# Changes to an antibody Fv against a MORN repeat protein

An alanine in a loop of the target, a MORN repeat variant from Conexibacter, lay against both chains of the starting antibody Fv. The site around it included tryptophans, valines, prolines and several charged side chains. None of these binders was made or tested, and all structures and binding effects were computed predictions.

Target sequence: MSAIEFHDDHGRLHRDDGPARILPSGRQEWWRHGQLHREDGPAIVHANGSVKWYRNGRRHRVGAPACVYVNGTEKWYENGLRHRLDGPAATYPDGRRSWFVDGVEVRAPQRPRR

Starting design: VH: QVQLVQSGAEVKKPGSSVKVSCKASGYSITDLLINWVRQAPGQGLEWIGQIYGNANVANYNAKFQGRVTITVDKSTTTAYMELSSLRSEDTAVYFCAGLNILTSGKNKEYWGQGTTVTVSS VL: DIQMTQSPSSLSASVGDRVTITCKASQDIYSNLAWYQQKPGKAPKFLIYYASFRAWGVPDRFSGSGSGTDFTLTISSLQPEDFATYFCQQNKEVPFTFGQGTKLEIK

Binder residues are marked VH or VL, and unmarked residues belong to the target. Numbering is sequential along each chain and follows no antibody scheme.

Step 1. After VH glutamine 50 to phenylalanine, VL tyrosine 50 to glutamine and VL phenylalanine 53 to tyrosine, the binder showed a large loss in predicted affinity relative to the starting design, which remained the running best. VH Gln50 had touched Ala47 and hydrogen-bonded to its backbone, VL Tyr50 had rested on Val70 and Asn71, and VL Phe53 on Pro93. The variant could not be placed reliably on the target. Phenylalanine cannot supply glutamine's hydrogen bond, though that was only one possible cause.

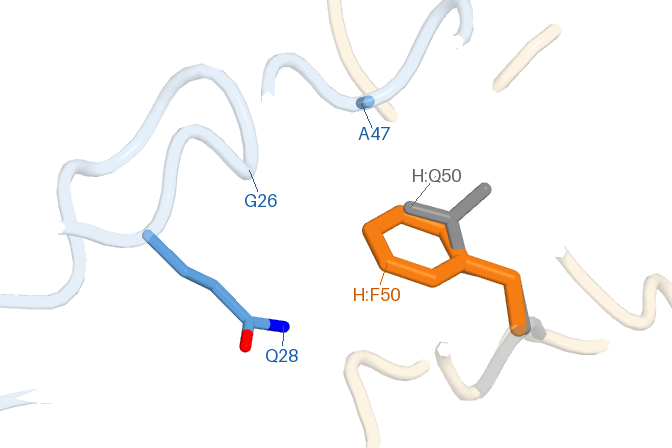
VH glutamine 50 to phenylalanine, overlaid on the earlier pose, with the old side chain gray, the new one orange and target Gly26, Gln28 and Ala47 blue. Here and below, any dashes link polar atoms that lie close in one sampled model; the text counts only contacts that most of the models share.

Step 2. The predicted effect on affinity of VH asparagine 54 to histidine, VH asparagine 59 to tyrosine and VH serine 104 to asparagine was strongly detrimental. The original residues had hydrogen-bonded to Arg38, the Gly26 backbone and Glu74, respectively. No dependable complex emerged. Larger side chains may have spoiled the geometry of those bonds, but their separate effects were unknown.

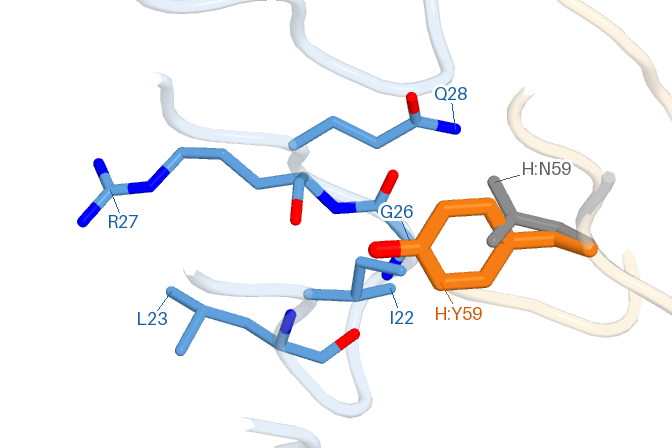
VH asparagine 59 to tyrosine, overlaid on the earlier pose near target Ile22, Gly26 and Gln28.

Step 3. With VL asparagine 32 to tyrosine, predicted binding was essentially unaffected, and the running best stood. A hydrogen bond to Asn48 gave way to packing against Val70, apparently an even trade.

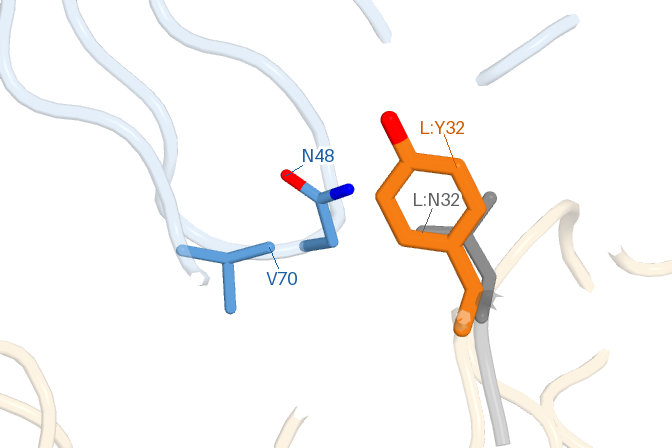
VL asparagine 32 to tyrosine, with target Asn48 and Val70.

Step 4. The VL valine 94 to leucine variant was assessed next, and its modelled binding was stronger than that of the running best. The valine had made a backbone-to-backbone hydrogen bond with Ser25, whereas the leucine lay against both Ser25 and Ala47. Its extra carbon probably gave it the reach to cover the alanine's methyl group. The change was carried forward.

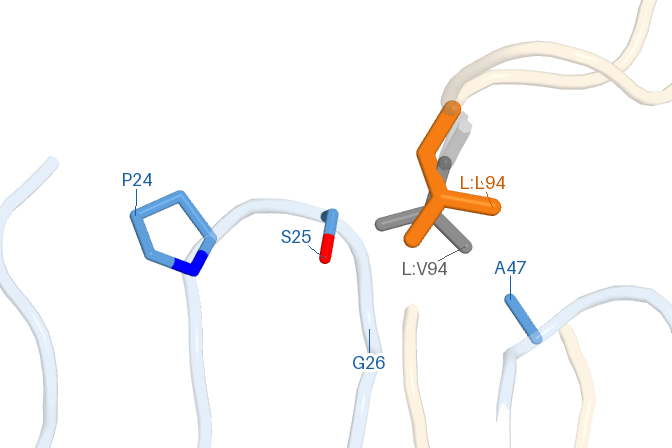
VL valine 94 to leucine, with target Pro24, Ser25, Gly26 and Ala47.

Step 5. After VH leucine 33 to serine, VH lysine 106 to methionine and VL leucine 94 to aspartate, computed affinity fell far below that of the running best. VH Leu33 had only grazed the stretch from His46 to Gly49, and VH Lys106 had lightly touched Gly49 and Val68 through Val70. The variant had no trustworthy pose. Putting a carboxylate where VL Leu94 had met Ser25 and Ala47 was plausibly costly, since burying a charge strips it of water, but that change was not isolated.

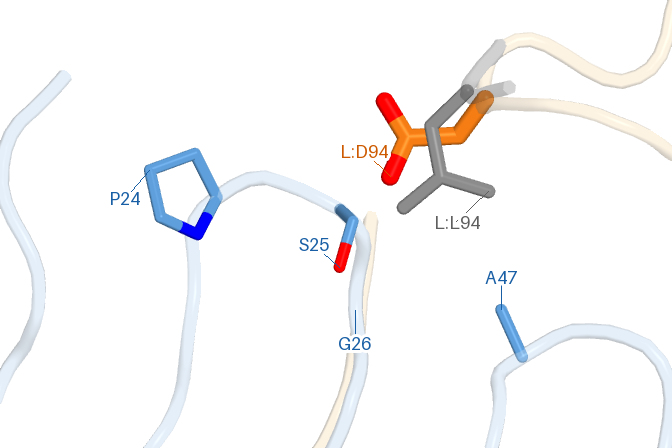
VL leucine 94 to aspartate, overlaid on the earlier pose near target Ser25 and Ala47.

Step 6. The expected effect on affinity of VH leucine 33 to tyrosine, VH threonine 103 to isoleucine and VL leucine 94 to isoleucine was severely detrimental. VH Leu33 had skimmed the Ala47 loop and VH Thr103 had brushed Val68, while VL Leu94 had made firmer contact with Ser25 and Ala47. The new contacts could not be established. Tyrosine may have crowded the loop, or isoleucine, which branches nearer the backbone, may have fitted less well than leucine.

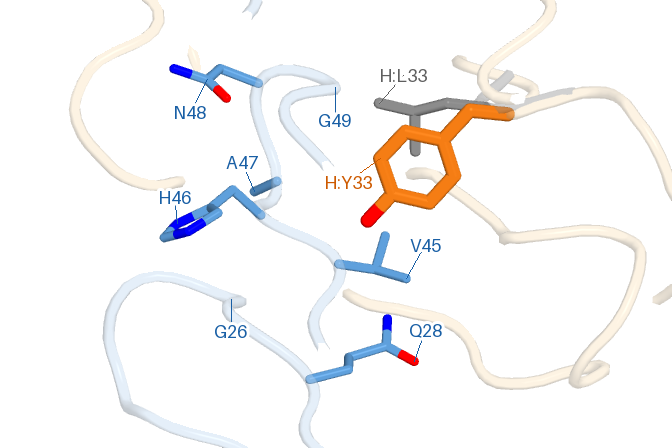
VH leucine 33 to tyrosine, with target Val45, His46, Ala47, Asn48 and Gly49.

Step 7. As for VH leucine 99 to glutamine, modelled binding hardly moved. Both side chains only skirted Asn48 and Gly49, which may explain the tolerance. VH Lys106 gained a hydrogen bond to the Gly49 backbone without evident benefit, and the leucine stayed.

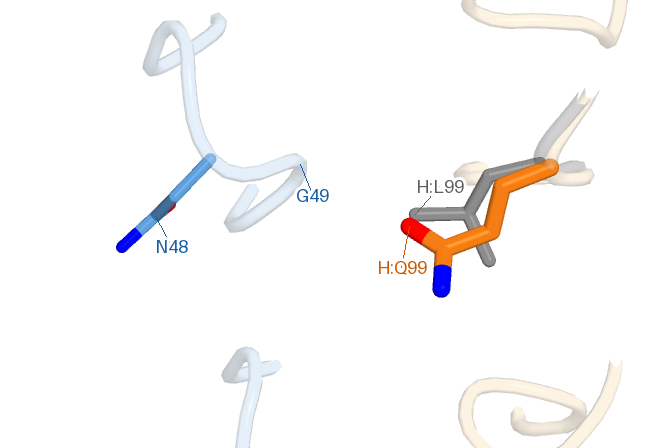
VH leucine 99 to glutamine, with target Asn48 and Gly49.

Step 8. For the VL lysine 92 to tyrosine variant, predicted binding was on par with that of the running best. Neither residue kept up any contact with the target, so the ring presumably had nothing to engage. The change was not kept.

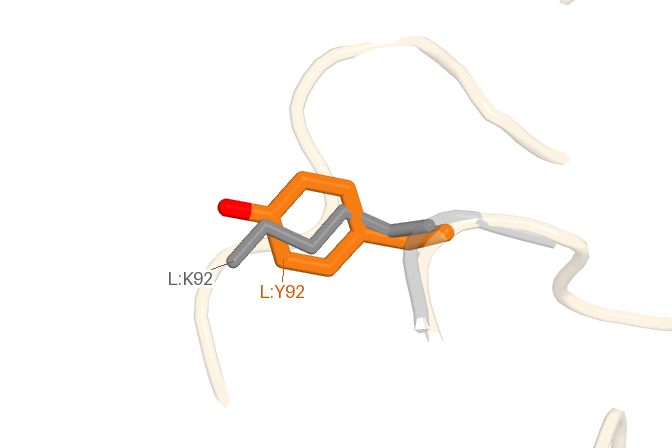
VL lysine 92 to tyrosine, with no target residue near enough to draw.

Step 9. After VL tyrosine 50 to lysine, the binder showed a large loss in predicted affinity. In the running best the tyrosine had leaned on Asn71, and this single change left the binding pose uncertain. A broad ring likely suited that surface better than a flexible polar chain, a reading also consistent with the glutamine in step 1.

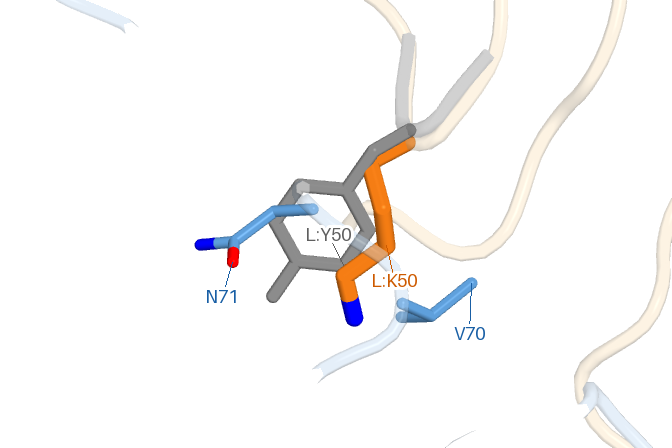
VL tyrosine 50 to lysine, overlaid on the earlier pose near target Val70 and Asn71.

Step 10. The computed effect on affinity of VH asparagine 56 to aspartate was beneficial. The asparagine had lacked a lasting partner, but the aspartate formed a salt bridge with Arg15. The two side chains are nearly the same size, so the added charge was the likely cause. It apparently outweighed the loss of the hydrogen bond from VH Asn54 to Arg38 and of the packing of VH Val57 against Gln28. This variant became the running best.

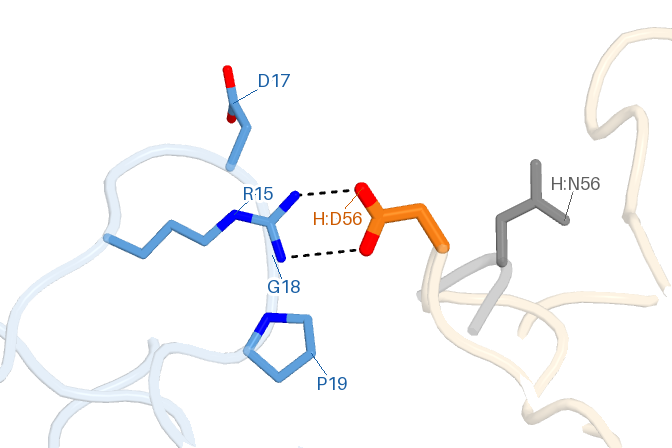
VH asparagine 56 to aspartate, with target Arg15, Asp17, Gly18 and Pro19.

Step 11. With VH asparagine 107 to arginine, predicted binding suffered badly. The asparagine had made no persistent contact, and the arginine added a hydrogen bond to the Tyr69 backbone. The contacts did not explain the loss, and the change was dropped.

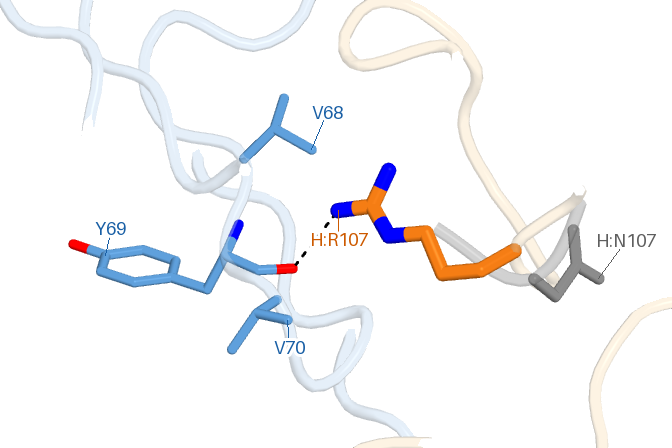
VH asparagine 107 to arginine, with target Val68, Tyr69 and Val70.

Step 12. The next variant combined VH asparagine 54 to phenylalanine, VH isoleucine 101 to valine and VH lysine 106 to arginine, and its modelled binding was stronger than that of the running best. Where VH Asn54 had made only glancing contacts, the phenylalanine settled against Trp30, Arg38, Pro42 and Val45, a largely nonpolar patch suited to a ring. VH Ile101 had pressed on Gly49 and Val51, which the shorter valine scarcely reached. VH Lys106 had lain against Gly49 and Val70, while the arginine hydrogen-bonded to the Gly49 backbone and ran along Val68 and Val70. Nearby, VH Tyr52 exchanged contact with Trp30 for His46 and Val51, adding a hydrogen bond to the His46 backbone, and VH Asn59 let go of Gly26. All three changes were carried forward, and none could be credited alone.

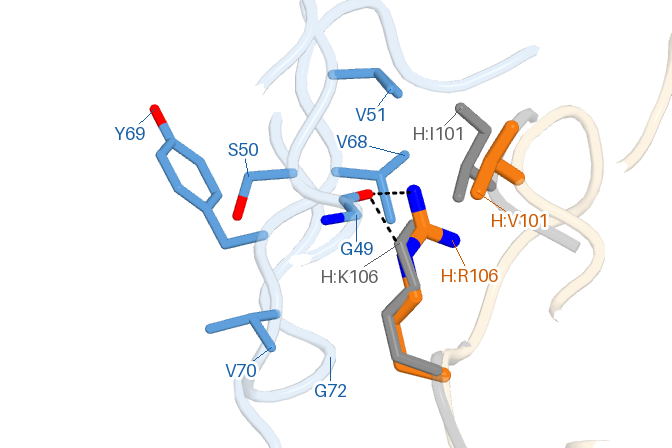
VH lysine 106 to arginine and VH isoleucine 101 to valine, with target Gly49, Val51, Val68 and Val70.

Step 13. After VH asparagine 100 to leucine, predicted affinity was about level with the running best, which was retained. Neither side chain engaged the target steadily. Elsewhere, VH Tyr52 gained a hydrogen bond to the Gly49 backbone and VH Asn59 touched Gly26 again, but the VH Leu102 backbone lost its bond to Arg61. These shifts may have cancelled out.

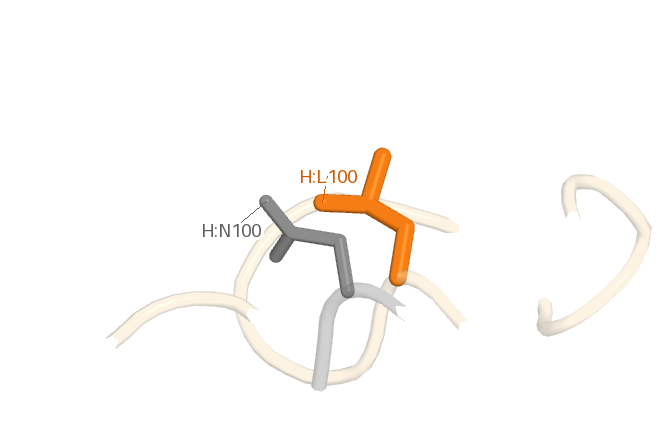
VH asparagine 100 to leucine, with no target residue within drawing range.

Step 14. The predicted effect on affinity of VH leucine 102 to glycine was highly detrimental. The leucine had nestled against Pro42 and Trp53, with its backbone hydrogen-bonded to Arg61, and the glycine kept none of this. VH Tyr52 also lost its packing with His46, although VH Asn59 regained its bond to the Gly26 backbone. Removing the side chain probably uncovered a hydrophobic patch and loosened CDR-H3.

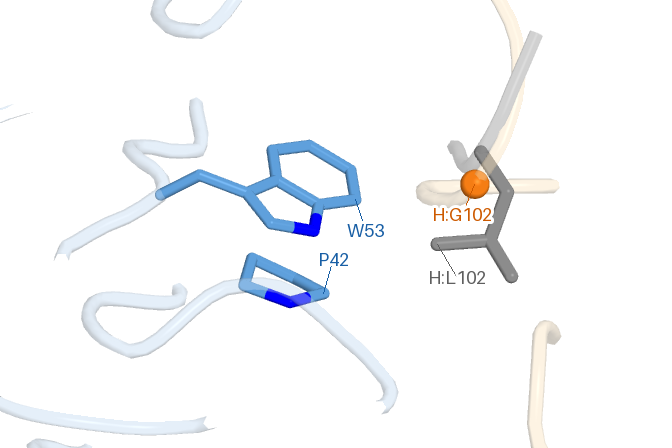
VH leucine 102 to glycine, with target Pro42 and Trp53.

Step 15. With VH leucine 99 to glutamine, VH leucine 102 to glycine and VL tyrosine 30 to lysine, computed binding suffered heavily. VH position 99 stayed at the fringe of Asn48 and Gly49, and VL position 30 had no stable contact before or after. The glycine again gave up Pro42, Trp53 and Arg61, while VH Gly105 lost its backbone bond to Glu74 and VH Arg106 left Val70. Given step 14, the glycine alone could have accounted for the result.

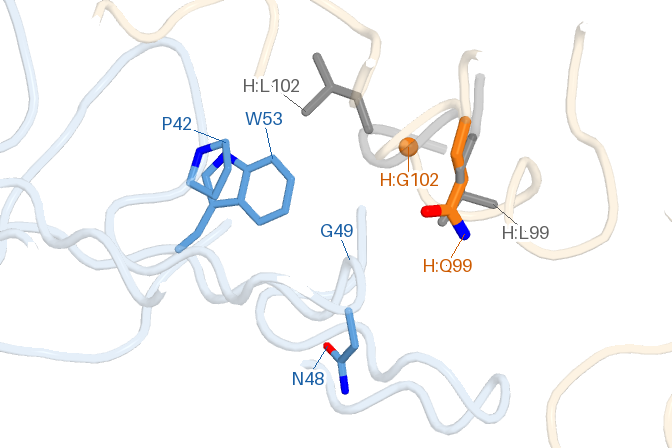
VH leucine 102 to glycine and VH leucine 99 to glutamine, with target Pro42, Asn48, Gly49 and Trp53.

Step 16. For the variant with VH valine 101 to leucine, VL phenylalanine 53 to tryptophan and VL leucine 94 to tyrosine, expected binding was far weaker than that of the running best. VH Val101 had lightly met Gly49, Val51 and Trp53, VL Phe53 had covered Pro93, and VL Leu94 had spanned Ser25 and Ala47. Every replacement was larger, so crowding was plausible, but there was no reliable pose in which to check it.

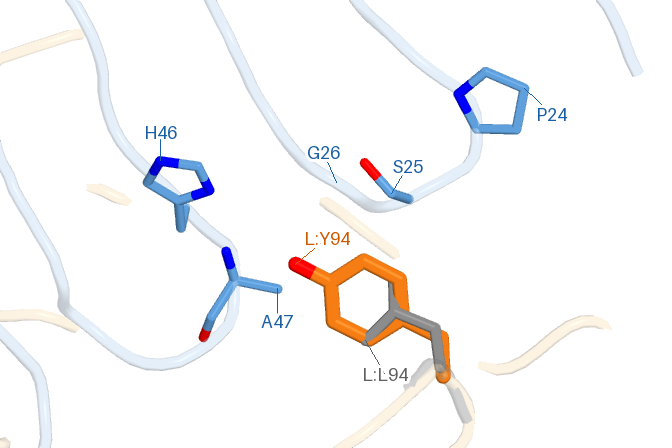
VL leucine 94 to tyrosine, overlaid on the earlier pose near target Ser25, His46 and Ala47.

The best design overall came from step 12. It carried VL Leu94 and VH Phe54, Asp56, Val101 and Arg106. Its interface was modelled with confidence, and its predicted binding was far better than that of the starting design.

Final design: VH: QVQLVQSGAEVKKPGSSVKVSCKASGYSITDLLINWVRQAPGQGLEWIGQIYGFADVANYNAKFQGRVTITVDKSTTTAYMELSSLRSEDTAVYFCAGLNVLTSGRNKEYWGQGTTVTVSS VL: DIQMTQSPSSLSASVGDRVTITCKASQDIYSNLAWYQQKPGKAPKFLIYYASFRAWGVPDRFSGSGSGTDFTLTISSLQPEDFATYFCQQNKELPFTFGQGTKLEIK

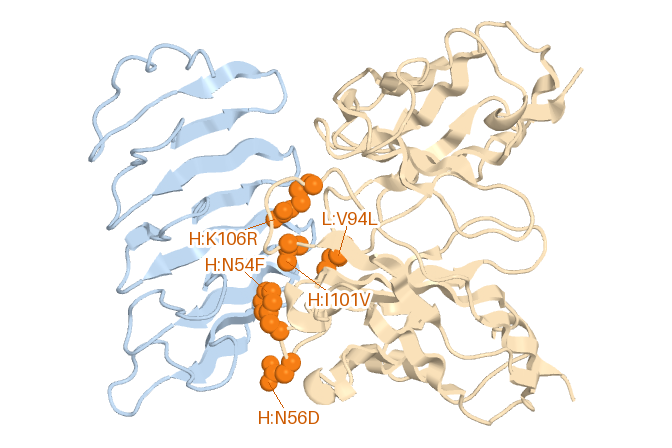
The whole final complex, with the target pale blue, the binder pale orange and side chains that differ from the start as orange spheres.

The predictions favored a binder that enclosed Ala47 with VH Gln50, VL Phe96 and a leucine at VL 94. Single changes supported that leucine, an acidic residue at VH 56 facing Arg15, a hydrophobic side chain at VH 102 against Pro42 and Trp53, and tyrosine over lysine at VL 50 beside Asn71. An aromatic ring at VH 54 near Trp30 and an arginine at VH 106 reaching the Gly49 backbone were favored only as a set with valine at VH 101. VH Tyr52 at His46, VH Val57 at Gln28, VH Ser104 at Glu74 and VL Phe53 on Pro93 also carried the interface, though none was varied alone.

The predictions argued against glycine at VH 102, lysine at VL 50 and arginine at VH 107. Aspartate, isoleucine and tyrosine at VL 94 were suspect, but appeared only alongside other changes. Replacing several established contacts at once usually left no credible pose, while the single changes at VH 99, VH 100 and VL 92, which had little or no contact with the target, brought no predicted gain.